User: The target is the Microcin-D immunity protein from Gammaproteobacteria: MSKKLIDFARNFIASNIDADEFADPYIAMWKAERNARQLTIDGPDVDEASSSLFCLADSYNPDVRREEYELDDNALRTGVKATLEKFNLLHNV

The starting design is an 89-residue minibinder: DKSVSEYFDELEDISDRLIEIIEELEEKDPEVIEDILSSTKSYIEELLKEPRLKFFAKYFLRRLIKNSKNPKLKEKLKEIFREYFILNQ

Modelled complex:
Amino acid sequence: MSKKLIDFARNFIASNIDADEFADPYIAMWKAERNARQLTIDGPDVDEASSSLFCLADSYNPDVRREEYELDDNALRTGVKATLEKFNLLHNV
Amino acid sequence: DKSVSEYFDELEDISDRLIEIIEELEEKDPEVIEDILSSTKSYIEELLKEPRLKFFAKYFLRRLIKNSKNPKLKEKLKEIFREYFILNQ
Repeated sequence: MSKKLIDFARNFIASNIDADEFADPYIAMWKAERNARQLTIDGPDVDEASSSLFCLADSYNPDVRREEYELDDNALRTGVKATLEKFNLLHNV
Repeated sequence: DKSVSEYFDELEDISDRLIEIIEELEEKDPEVIEDILSSTKSYIEELLKEPRLKFFAKYFLRRLIKNSKNPKLKEKLKEIFREYFILNQ
């Protein structure tokens, strides 16, 4: 179930979609999995990874007037990549 | 042992209760603002004892900042964010 979330984040890192196309759909999918109690099904590392990605996506703001606690595209992309790398989820292996 | 997403329910409950307190209080008592700030700092420090919860600590504080209607409180909460997540990175 969380494979969908991770694959979506991989597409963002590969630049197949931009941050505007990534952030809101990721948030919606993560909340749907949480409401269905399916975030833990793929184990604690995937649970931590997908939930960390939620926090990053939730912090994204495309507006140049963004607050200091918000992320632009590059900061979001860097954070997503670092998260996937931390949990060995960057590639399908 | 509690999974990271299970901490989300606890964190949202605490933040929702704090938001309710903020919404019900009249903005005329500096001691209430200082109590909210002190409690927020203590909870952030508790969360940061667990490295897996760093992003949740940011998320929690961001929710408080966004939902604060009091401009003075909002600015003080932003100062806390800078202290824990920008200046100490």

Where do they meet?

Advisor: The target offers a helical face with a hydrophobic patch at Trp30, Phe54 and Cys55, bordered by Arg34, Asp47 and Asp58, and a loop bearing Glu67, Glu68 and Tyr69. Binder helices 1 and 3 cover the face, while helices 3 and 4 meet the loop. All structures and outcomes here are predictions, and no experiment supports them. Each mutant is compared with the working design, the best so far.

User: What does Y59I do in binder helix 3?

Advisor: It scores far below the starting design, which stays. Tyr59 lies against target Phe54, Cys55 and Asp58, whereas isoleucine misses Phe54. Binder Phe8 also loses target Cys55. The long aromatic side chain probably fills space that a short, branched one cannot.

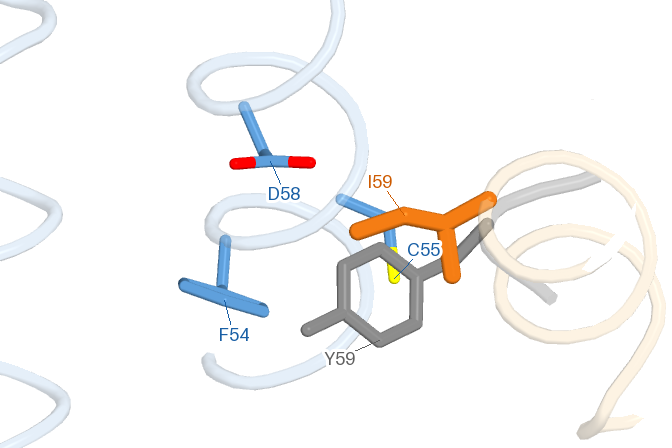
Y59I beside target Phe54, Cys55 and Asp58, with the old side chain gray, the new one orange and target residues blue. These views use one predicted model apiece and draw its polar contacts as dashes; only those that persist from model to model count as bonds in the text.

User: And S5W with E12Q, both in helix 1?

Advisor: This mutant scores far below the working design. Tryptophan trades Ser5's hydrogen bonds to target Asp47 and contact with Leu39 for packing on Ser51. Neutral Gln12 loses the salt bridge to target Arg34. Either loss could be responsible.

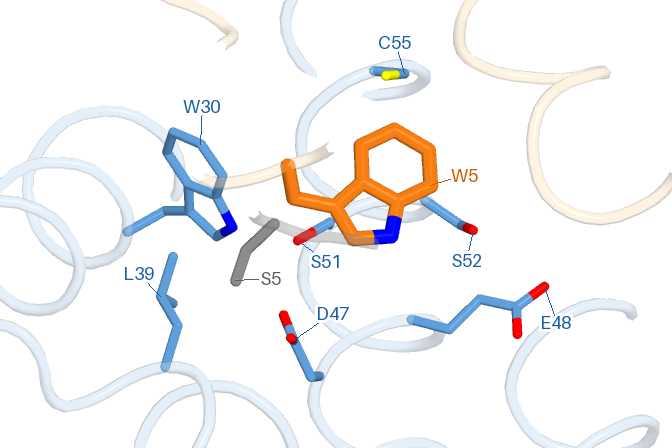
S5W near target Leu39, Asp47 and Ser51.

User: What about V4I, at the start of that helix?

Advisor: It scores about level and is not adopted. Isoleucine keeps the backbone hydrogen bond to target Asp47 and the contact with Glu48. It adds packing on Asp47, but binder Ser3 and Ser5 each lose a hydrogen bond there, perhaps cancelling the gain.

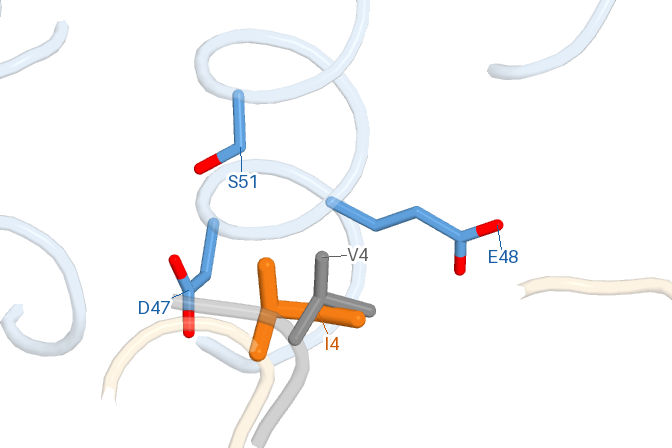
V4I with target Asp47, Glu48 and Ser51.

User: How does E12H fare with I86V in helix 4?

Advisor: The pair scores far below the working design. Histidine only grazes target Arg34, which glutamate held in a salt bridge, and the shorter Val86 no longer reaches target Glu68. Both ends of the interface lose contact, so the cause is ambiguous.

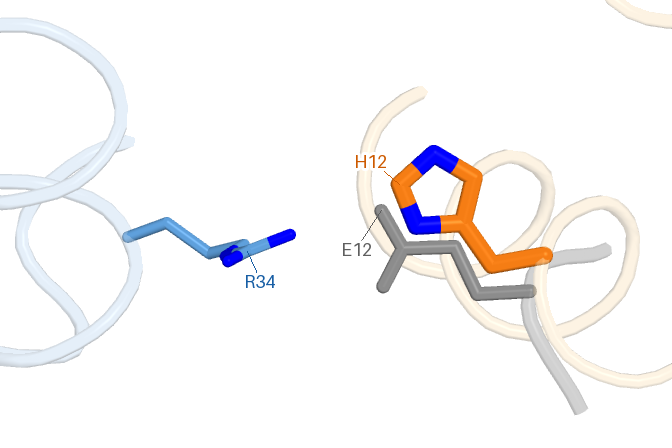
E12H beside target Arg34.

User: What happens with R62M in helix 3 and F81W in helix 4?

Advisor: This mutant scores above the starting design and becomes the working design. Met62 gives up arginine's salt bridge and hydrogen bond to target Asp58 but still rests against Asp58, Ser59 and Tyr69. Trp81 meets target Tyr69 as phenylalanine did, and binder Lys66 joins in. Nonpolar packing around that ring may outweigh the lost charge pair, though neither substitution is tested alone.

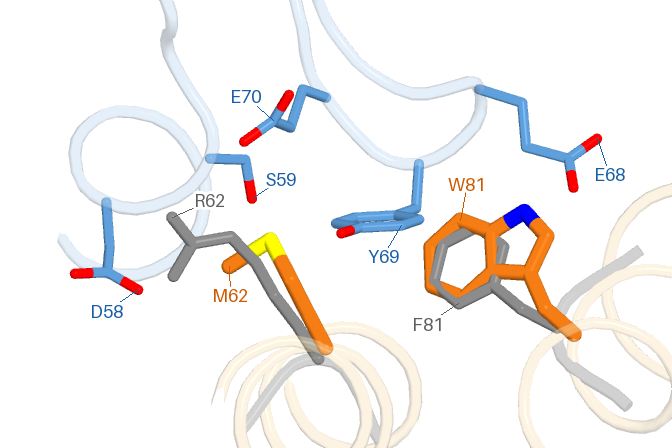
R62M and F81W around target Asp58, Ser59 and Tyr69.

User: How about E12F, I65V and R82K?

Advisor: Together they score below the working design and are dropped. Phe12 packs against target Trp30, Arg34 and Phe54 but cannot form a salt bridge. Val65 still touches target Tyr69, while Lys82 only brushes Glu68, arginine's partner. The added packing seemingly fails to repay two lost charge pairs.

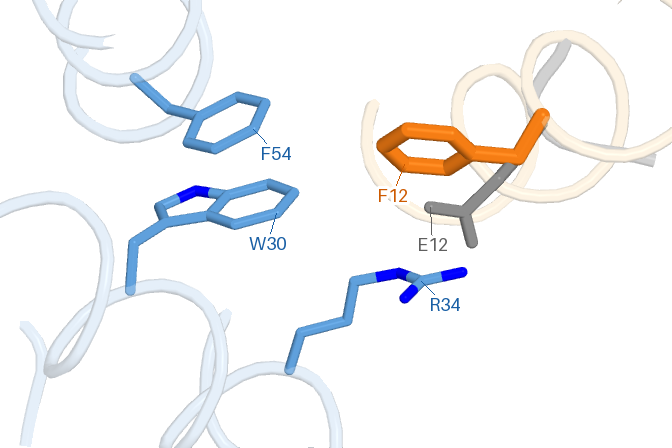
E12F with target Trp30, Arg34 and Phe54.

User: And D9E in helix 1 with R82W?

Advisor: That also scores below the working design. Binder Asp9 forms a salt bridge with target Arg34, but the longer glutamate merely skims Arg34 and Arg37, suggesting that reach matters as well as charge. Trp82 loses target Glu68, which could equally explain the decline.

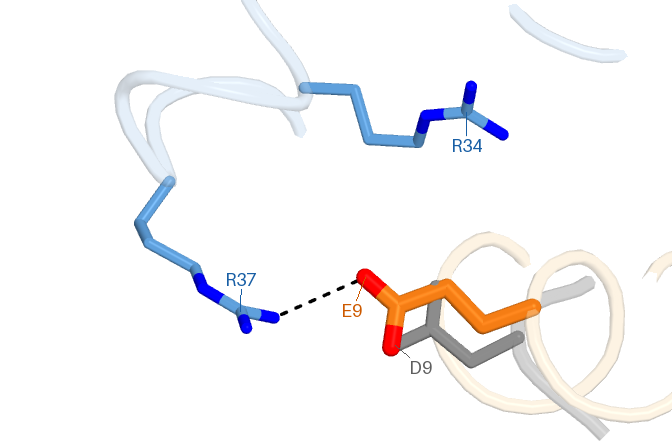
D9E near target Arg34 and Arg37.

User: What does K66A do in helix 3?

Advisor: Alanine scores below lysine here, so Lys66 stays. Lysine lies against target Tyr69, which alanine hardly reaches, and binder Met62 loses target Asp58 too. The long side chain appears to help close this edge of the interface.

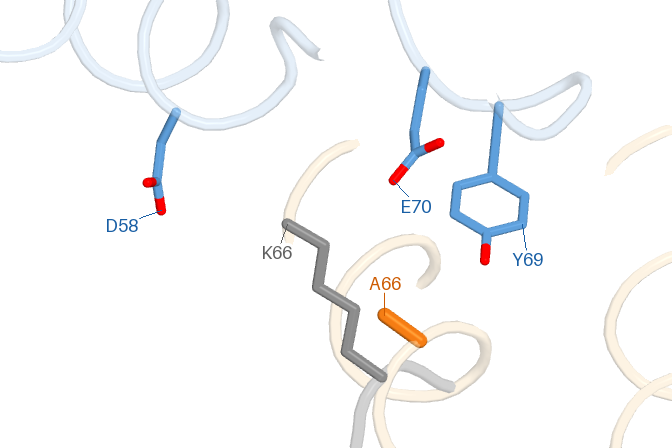
K66A with target Asp58, Tyr69 and Glu70.

User: What about R52Y, in the loop before helix 3?

Advisor: It scores far below the working design. Both side chains pack against target Glu48, and binder Phe8 merely shifts from target Arg34 to Cys55, so the contacts explain little. Losing a positive charge beside an acidic residue is one possible cause.

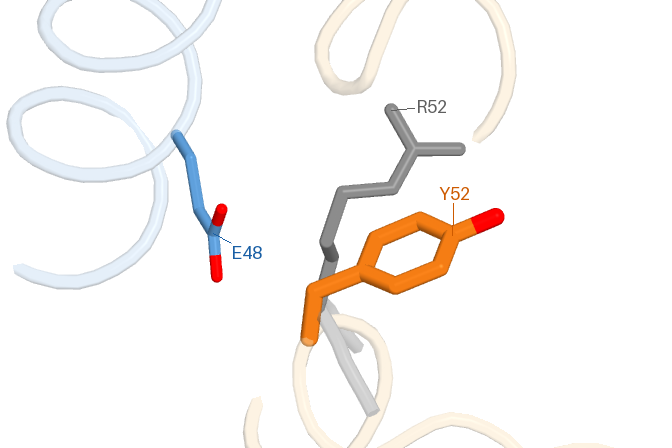
R52Y beside target Glu48.

User: And S68A, in the loop after that helix?

Advisor: This one scores above the working design and is carried forward. Neither serine nor alanine holds a steady target contact. Elsewhere, binder Phe8 trades target Arg34 for Ser51 and Cys55, while binder Phe56 leaves those two. Any benefit is presumably indirect.

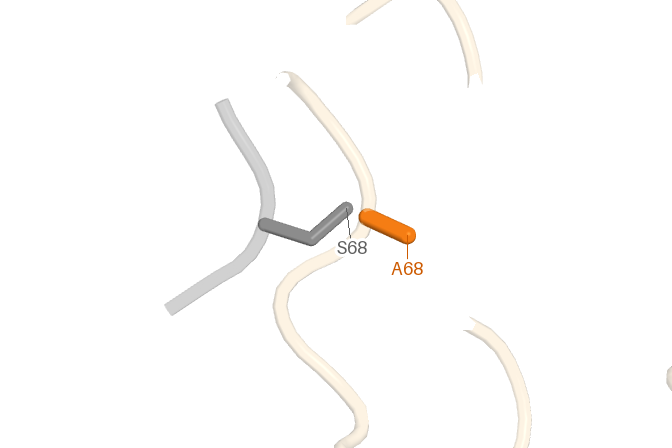
S68A, with no target residue close enough to be drawn.

User: What comes of S3N near the N-terminus with F56N in helix 3?

Advisor: The mutant scores above the working design and replaces it. Ser3 by now only grazes target Thr40 and Asp47, whereas asparagine settles against both and Pro44. Binder Glu6 also gains target Thr40. Asn56 faintly touches target Cys55, where phenylalanine had no steady contact. A better-seated N-terminus is plausible, but the two effects are not separated.

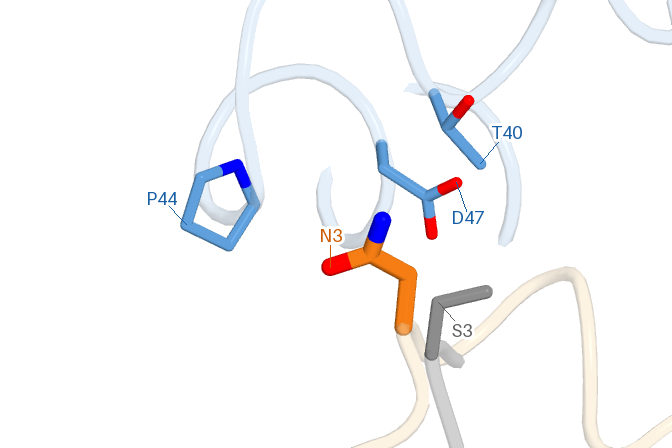
S3N with target Thr40, Pro44 and Asp47.

User: How do S5T and E24K do in helix 1?

Advisor: They score far below the working design. Thr5 keeps one hydrogen bond to target Asp47 but loses the backbone one and the packing on Leu39. Binder Asn3 loses its packing too. Position 24 has no steady target contact either way, which casts suspicion on threonine's extra methyl group.

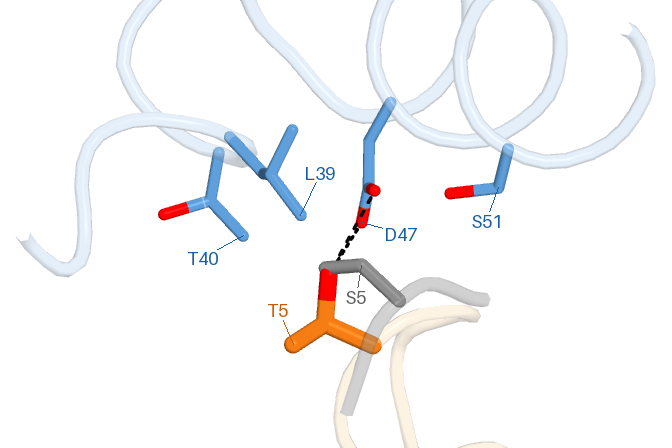
S5T among target Leu39, Thr40, Asp47 and Ser51.

User: And S5T paired with S38E in helix 2?

Advisor: Again the mutant scores far below the working design. Thr5 shows the same losses, binder Val4 loses its backbone hydrogen bond to target Asp47, and Asn3 slips off Pro44 and Asp47. Binder position 38 stays clear of the target. The recurring pattern suggests that position 5 has little room beyond serine.

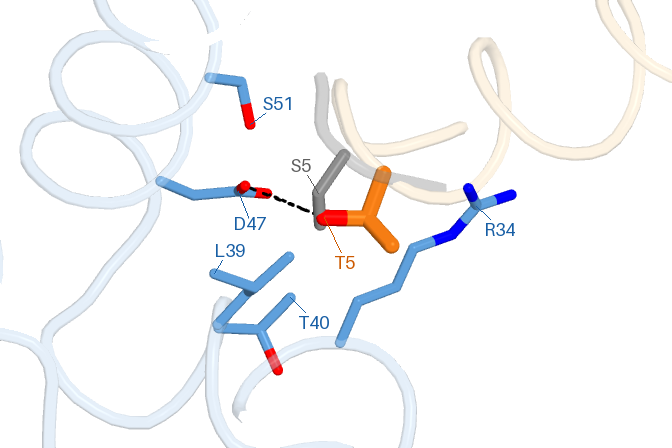
S5T with target Arg34, Leu39, Thr40 and Asp47.

User: What about F8H in helix 1 with I86L?

Advisor: This pair scores below the working design. Phe8 spans target Trp30, Ser51, Phe54 and Cys55, while histidine retains only the two aromatics. Leu86 loses an already faint contact with target Glu68, and binder Lys66 loses a salt bridge to Asp58. A smaller, more polar ring probably suits the hydrophobic patch less well.

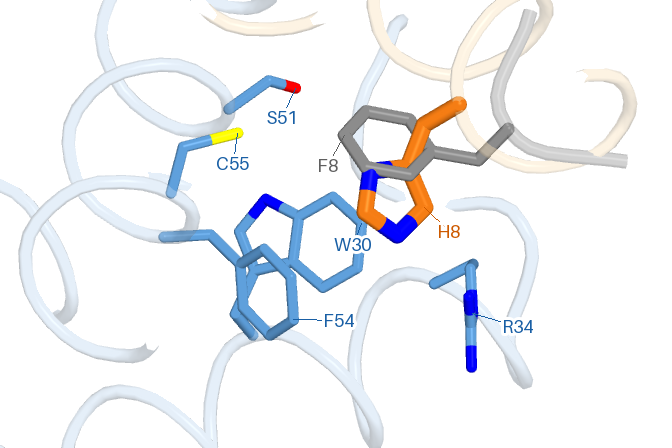
F8H against target Trp30, Ser51, Phe54 and Cys55.

User: What happens with F55Q and I65L in helix 3, plus K72E in helix 4?

Advisor: The trio scores above the working design, and all three are kept. Gln55 covers target Ser52, Cys55 and Leu56 as phenylalanine did, Leu65 stays on Tyr69, and position 72 makes no steady contact. Binder Lys74 gains a salt bridge to target Glu67, and Lys78 packs against Tyr69. These indirect gains may account for the result, but no single substitution can be credited.

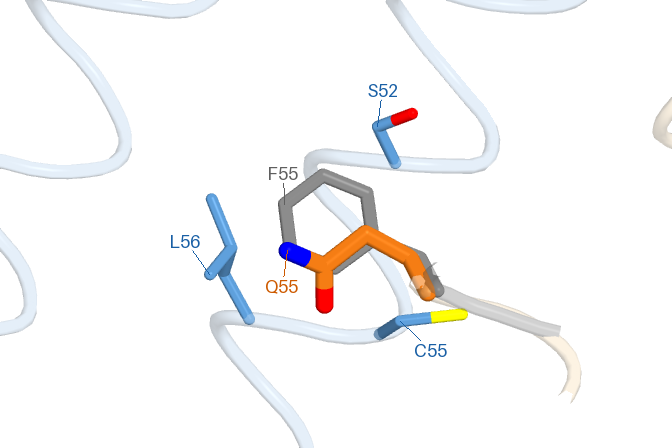
F55Q beside target Ser52, Cys55 and Leu56.

User: And R52E, Q55M and M62L together?

Advisor: They score below the working design. Met55 and Leu62 keep their predecessors' partners. Glu52 presses against target Glu48, which arginine by now only skims, bringing like charges together. That may hurt, as may binder Asn3 losing target Pro44 and Glu6 losing Thr40.

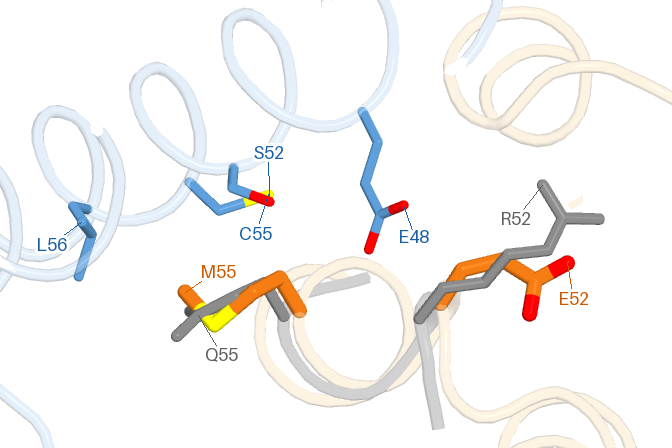
Q55M and R52E with target Glu48, Ser52, Cys55 and Leu56.

User: How does F8E fare with Q55V?

Advisor: This mutant scores far below the working design. Glu8 loses target Ser51 and Cys55 and puts a charge against Trp30 and Phe54, where shielding it from water is likely costly. The shorter Val55 also fails to reach target Leu56.

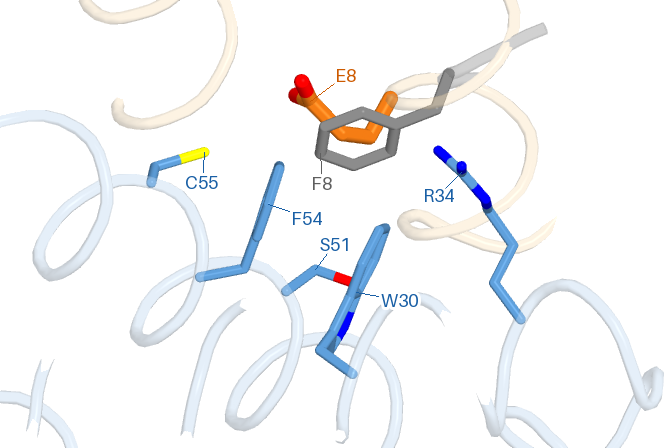
F8E near target Trp30, Ser51, Phe54 and Cys55.

User: What about N3F, R52K and K78W?

Advisor: The combination scores below the working design. Phe3 keeps asparagine's contacts and adds target Gly43, while Lys52 grazes target Glu48 just as arginine does. Trp78 trades the salt bridge to target Glu67 and packing on Tyr69 for contact with Glu68, and binder Arg82 loses its bridge to Glu68. Disrupted charge pairing at this loop is the likeliest cause.

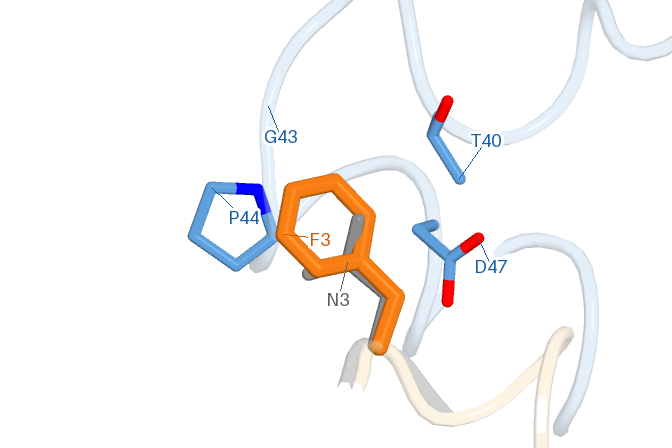
N3F with target Thr40, Gly43, Pro44 and Asp47.

User: And N56F with R82N?

Advisor: It scores below the working design, which stands. The restored Phe56 packs against target Ser51 and Cys55, but binder Gln55 loses Ser52. Asn82, short and neutral, loses target Glu68 altogether. Every mutant replacing Arg82 scores lower, although each carries other substitutions.

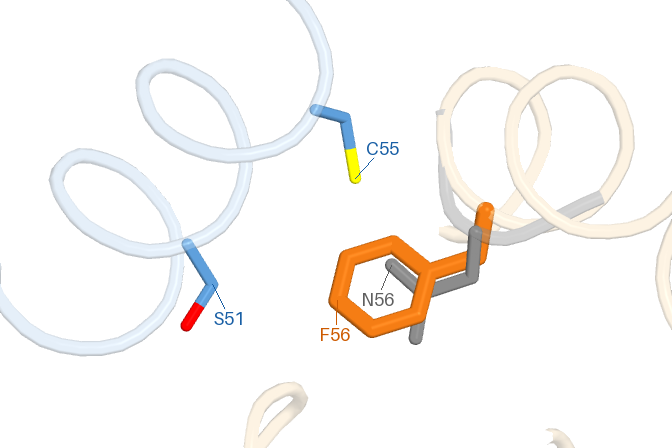
N56F beside target Ser51 and Cys55.

User: Which design comes out best?

Advisor: The one carrying S3N, F55Q, F56N, R62M, I65L, S68A, K72E and F81W. It scores far above the start, with a confidently predicted interface.

Its sequence is: DKNVSEYFDELEDISDRLIEIIEELEEKDPEVIEDILSSTKSYIEELLKEPRLKQNAKYFLMRLLKNAKNPELKEKLKEIWREYFILNQ

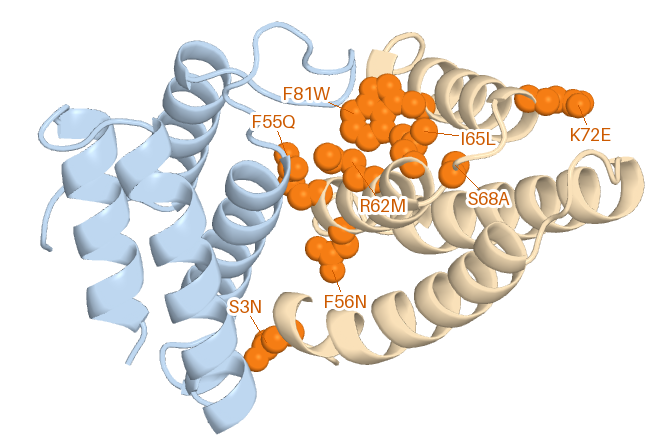
The final complex, with the target pale blue, the binder pale orange and side chains that differ from the start as orange spheres.

User: What does this target want from a binder?

Advisor: The predictions favor aromatic side chains at binder positions 8 and 59, covering the target patch of Trp30, Phe54 and Cys55. Beside them, binder position 55 needs no ring, since glutamine reaches across to target Leu56. Target Asp47 is best met by a small Ser5 and the backbone of Val4, with Asn3 alongside. Target Tyr69 suits a nonpolar surround of binder Met62, Leu65 and Trp81.

Around the rim, the predictions favor complementary charges: binder Asp9 and Glu12 for target Arg34, Lys66 for Asp58, Lys74 and Lys78 for Glu67, and Arg82 for Glu68. They also favor keeping binder Arg52 near target Glu48.

They argue against bulk or branching at binder position 5, polar or charged residues at 8, shortening 59 or 66, and tyrosine at 52. Trading the rim's salt bridges for extra packing generally fares poorly, with the mutant carrying Met62 as the exception. Much of this rests on combined substitutions, so the overall pattern is firmer than the case for any one residue.